The target is a phosphotyrosine protein phosphatase from Spongiibacteraceae.

Target sequence: MTDKPTEALIGGEPTIELIAGRHPNGELVVEKVLINPQQEANSYQLLKSPLFVRGIARADIIQAMDKPKGAFKVLQHGGNLCLRIFSKDDFSNTALSALEQSLTSEIEKLGGDLDIKEPKALVYSIHVSCGFNAIEKMLDEALSAYKDVAWFYGNVYDPETGEPLNWWQPILAPTE

Starting minibinder: MRRAERLRKIREILMDIMKDFEKEAEEGEASEEDREALEEIFEEFLENADELSLDEFLIYLQIFLRMFRFIVRQ

All structures and effects described here are predictions, and none rests on a binding measurement.

## R6Y

With R6Y in place, the binder is predicted to fall far behind the starting design. R6, in the binder's first helix, forms a salt bridge with target D140 and lies against W151. Tyrosine keeps the W151 contact and hydrogen-bonds to its backbone, but cannot pair charges with D140. Nearby, binder M1, R3 and K9 also lose hydrogen bonds. The mutation is dropped.

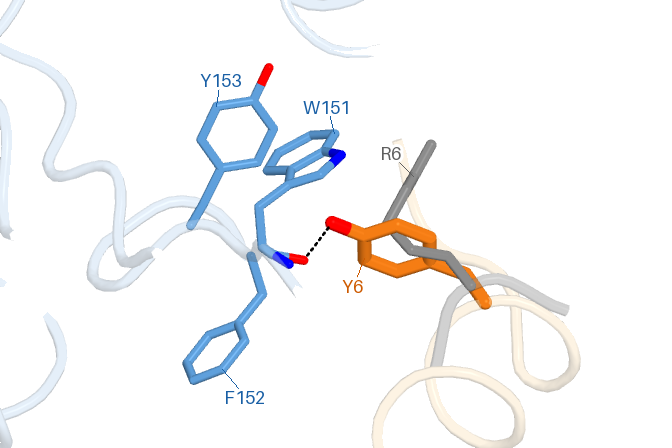
R6Y beside target W151, F152 and Y153, with the old side chain in gray (laid onto the new pose), the new one in orange and target residues in blue. Throughout, dashed lines are the polar contacts of just the one model drawn; only those that persist from model to model count as bonds in the text.

## I10A and E12R

Given I10A and E12R, both in the first helix, the binder is predicted to bind better. Alanine keeps isoleucine's contact with target F152 but gives up F86 and A150. E12 had no stable partner, whereas arginine forms a salt bridge with target D148 and a hydrogen bond to the K147 backbone. Complementing this acidic loop residue plausibly helps, though neither mutation is tested alone. Both are carried forward.

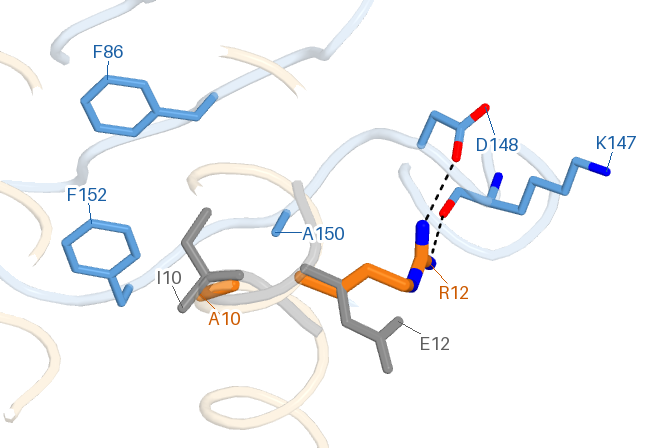
I10A and E12R with target F86, K147, D148, A150 and F152.

## L54F

Next to the best design so far, the L54F variant is predicted to bind about equally well. Either side chain rests on target F152 from the binder's third helix, so the ring finds no new partner. Elsewhere, binder D55 gains a salt bridge and R6 loses one. Leucine stays.

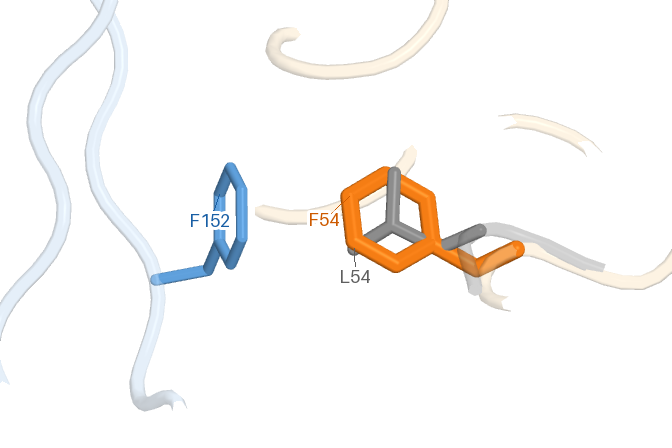
L54F with target F152.

## Q62H and R69I

For Q62H with R69I, in the third helix, predicted binding moves downward. Histidine preserves glutamine's contacts with target V29, F52 and the V30 backbone, and adds E31. Isoleucine forfeits R69's salt bridge with target E118. That loss is the more obvious suspect, but the two effects cannot be separated. Neither mutation is kept.

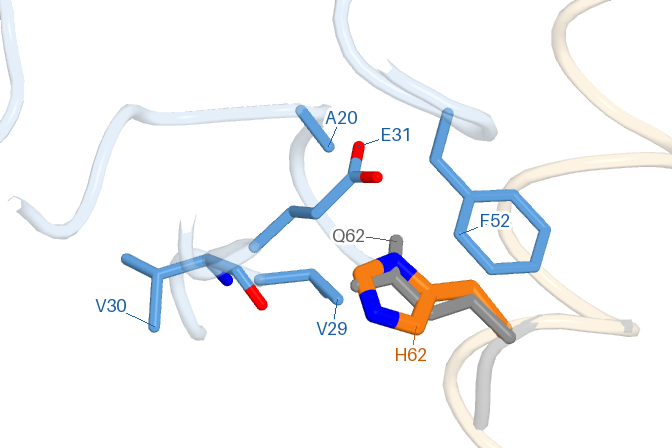
Q62H with target V29, V30, E31 and F52.

## A10T and L58V

With A10T and L58V in place, the modelled binder greatly underperforms the best design so far. Threonine adds a contact with target A150. In the third helix, L58 touches target F52, F86 and F152, and the shorter valine misses F86, as binder I13 now does too. Thinner packing on this aromatic patch may be responsible, although threonine could contribute. Both are discarded.

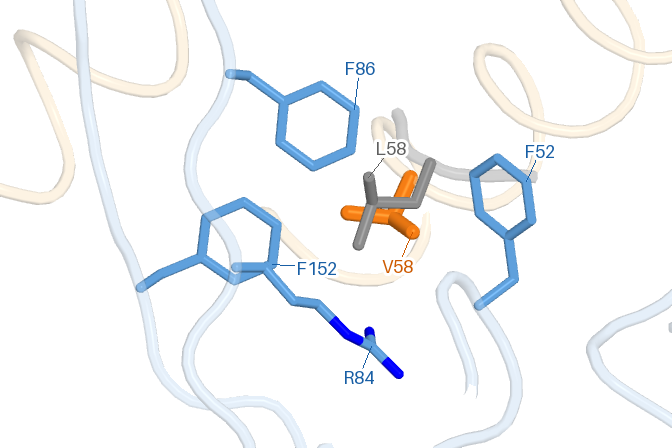
L58V with target F52, R84, F86 and F152.

## R3E and Y60M

If the binder receives R3E and Y60M, it is expected to bind far worse. Near the N-terminus, glutamate keeps arginine's contact with target Y157 and adds F152, but trades a hydrogen bond to the G162 backbone for one to Y153. In the third helix, methionine loses the tyrosine's contact with target P24. Either the charge reversal or the missing ring could be costly, and neither mutation is retained.

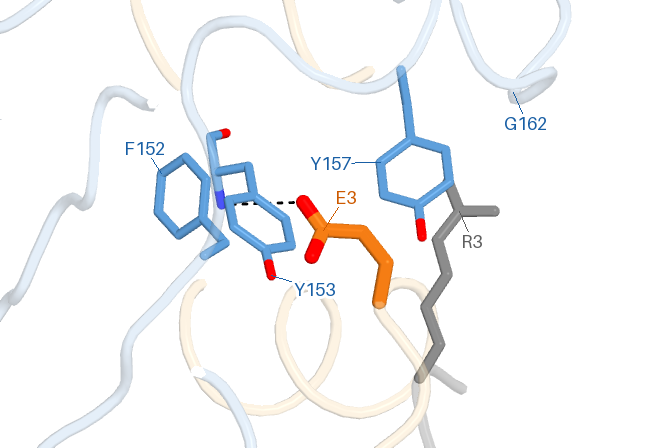
R3E with target F152, Y153, Y157 and G162.

## R6Y and L61M

Compared with the best design so far, the variant carrying R6Y and L61M is predicted to bind much more weakly. Binder R6 now pairs with both E136 and D140 on a target helix, and tyrosine loses both while staying on W151. Methionine, in the third helix, preserves leucine's contacts with target F52 and F86. The earlier result for R6Y alone points to position 6. Both mutations are dropped.

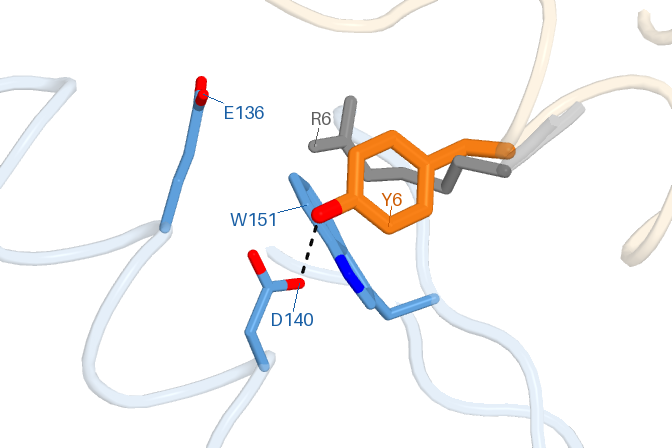
R6Y with target E136, D140 and W151.

## I59T

For I59T, the predicted direction of binding is upward. Isoleucine, in the third helix, lies against target A20 and G21. Threonine lets go of A20, stays on G21 and adds a hydrogen bond to target R54. A small side chain with both a methyl and a hydroxyl seems to suit this spot between a strand and a charged loop residue. The mutation joins the best design so far.

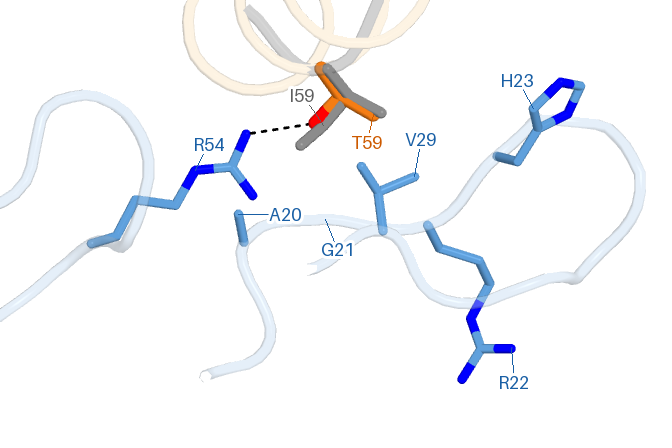
I59T with target A20, G21 and R54.

## R6K and R66P

With R6K and R66P in place, the binder is expected to trail the best design so far by a wide margin. Lysine keeps the salt bridge with target D140 but loses E136 and W151, suggesting that charge alone does not replace arginine's reach and flat end group. R66 only grazes target V30, yet proline could distort the third helix, so the cause remains uncertain. Neither is kept.

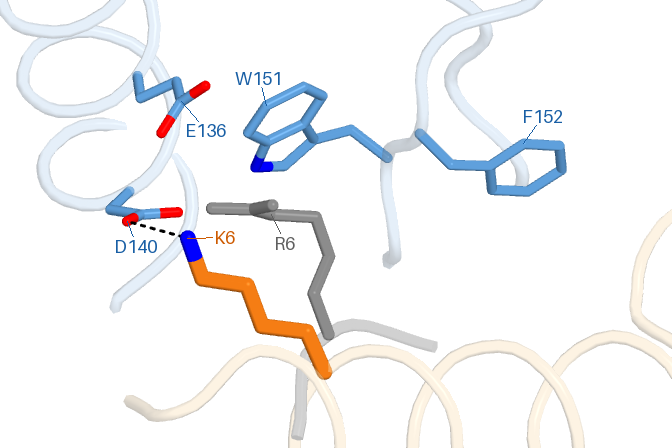
R6K with target E136, D140, W151 and F152.

## M1H and R66V

Given M1H and R66V, the binder is predicted to bind much as before. The N-terminal backbone hydrogen bond to target D140 disappears, as does R66's glancing contact with target V30, and neither new residue finds a stable partner. Both interactions seem dispensable. The best design so far is unchanged.

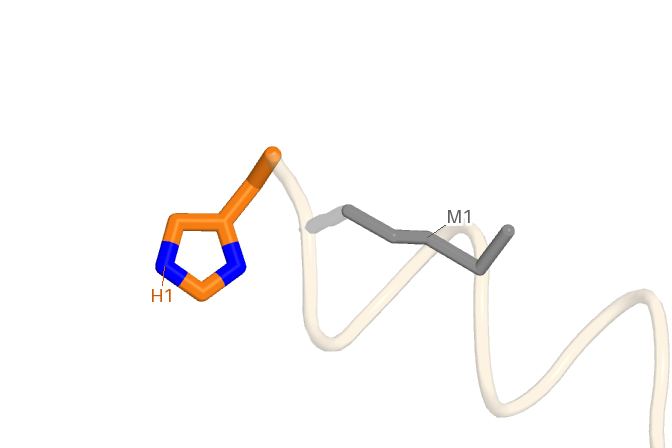
M1H, with the old binder laid onto the new pose and no target residue close enough to draw.

## I13V and I41V

Beside the best design so far, the variant with I13V and I41V is predicted to bind about as well. In the first helix, V13 retains isoleucine's contacts with target F86, S87, D148 and A150. In the second, V41 leaves target P24 and just brushes H23. Both positions appear to tolerate trimming, but neither mutation is adopted.

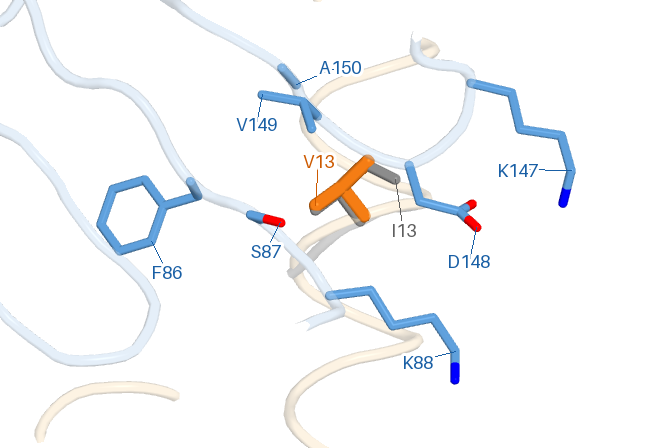
I13V with target F86, S87, D148 and A150.

## I13V

For I13V alone, predicted binding shows no clear shift. Valine again reaches the same target residues, and binder K9 again gains a hydrogen bond to the target's L143 backbone. Isoleucine's extra carbon seems to matter little here. I13 stays.

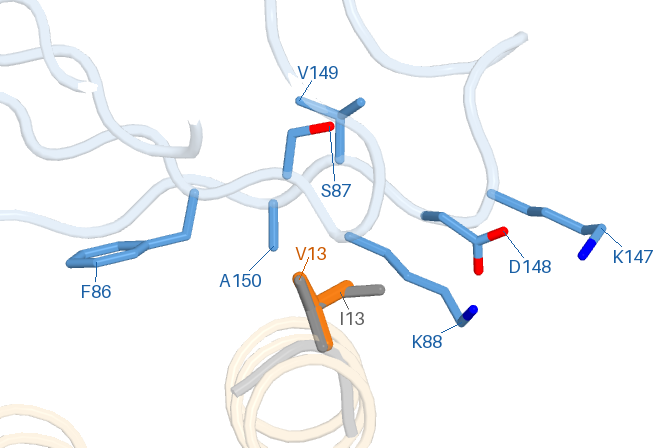
I13V alone, with target F86, S87, D148 and A150.

## R6F

With R6F in place, the modelled binder falls far short of the best design so far. Phenylalanine lies against target W151 and F152 but abandons the salt bridges to E136 and D140, and binder M1 and R3 lose hydrogen bonds. As with tyrosine, aromatic packing apparently cannot replace the charge pairing. Arginine stays.

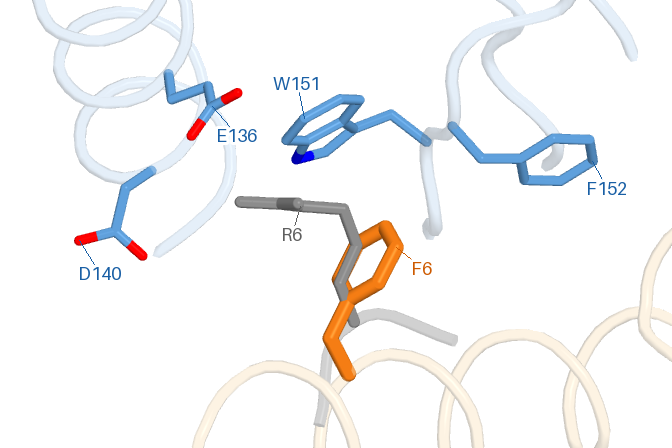
R6F with target E136, D140, W151 and F152.

## E56D

If the binder is given E56D, it is expected to bind no differently. Both acids make only marginal contact with target R54 from the third helix, so shortening the side chain changes little. The mutation is not carried forward.

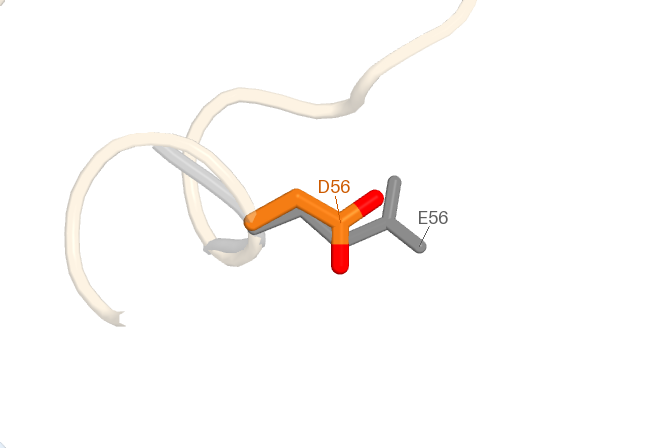
E56D, with no target residue close enough to draw.

## M1L and I41F

Relative to the best design so far, the variant with M1L and I41F is predicted to bind about equally well. Leucine, like histidine before it, loses the N-terminal hydrogen bond to target D140. Phenylalanine rests on target P24 as isoleucine does, and its extra bulk reaches nothing new. Neither is adopted.

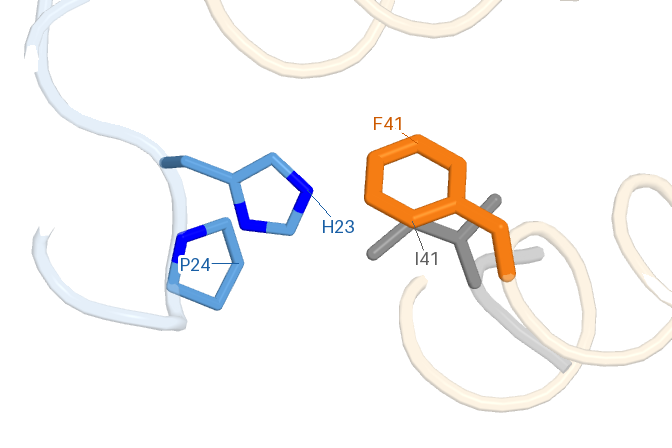
I41F with target H23 and P24.

## R3W and T59S

For R3W with T59S, predicted binding moves sharply downward. Tryptophan stays on target Y157 but loses the hydrogen bond to the G162 backbone, as glutamate did. Serine still hydrogen-bonds to target R54 but, lacking threonine's methyl, no longer touches G21. Either loss could matter, and both mutations are dropped.

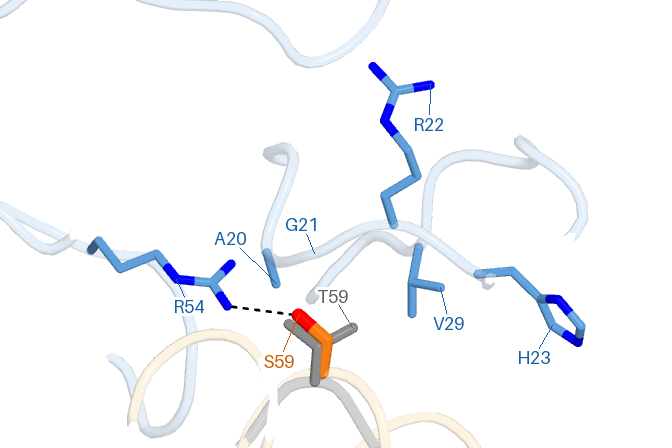
T59S with target G21 and R54.

## What the target wants

The best design overall carries I10A, E12R and I59T, and is predicted to bind far better than the starting design.

Final sequence: MRRAERLRKARRILMDIMKDFEKEAEEGEASEEDREALEEIFEEFLENADELSLDEFLTYLQIFLRMFRFIVRQ

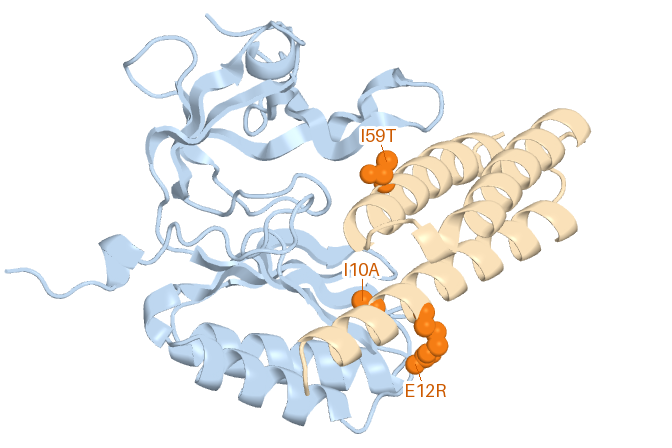
The final complex, with the target in pale blue, the binder in pale orange and side chains that differ from the start as orange spheres.

The predictions favor a binder whose first and third helices cover the target's F52, F86 and F152 with nonpolar side chains, including I13, L54 and L58, and surround them with well-placed polar groups. Binder position 6 shows the clearest preference, for an arginine that spans target E136, D140 and W151. Threonine suits position 59, touching target G21 while hydrogen-bonding to R54. Arginine at 12, facing target D148, is favored together with alanine at 10.

Evidence from paired mutations suggests, less firmly, keeping binder R3 for the target's G162 backbone, L58 for the aromatic patch, Y60 for P24 and R69 for E118. The predictions argue against aromatic residues at position 6 and, tentatively, against lysine there or proline at 66. Binder positions 1, 13, 41, 54 and 56 accept the substitutions tried, with no clear predicted gain.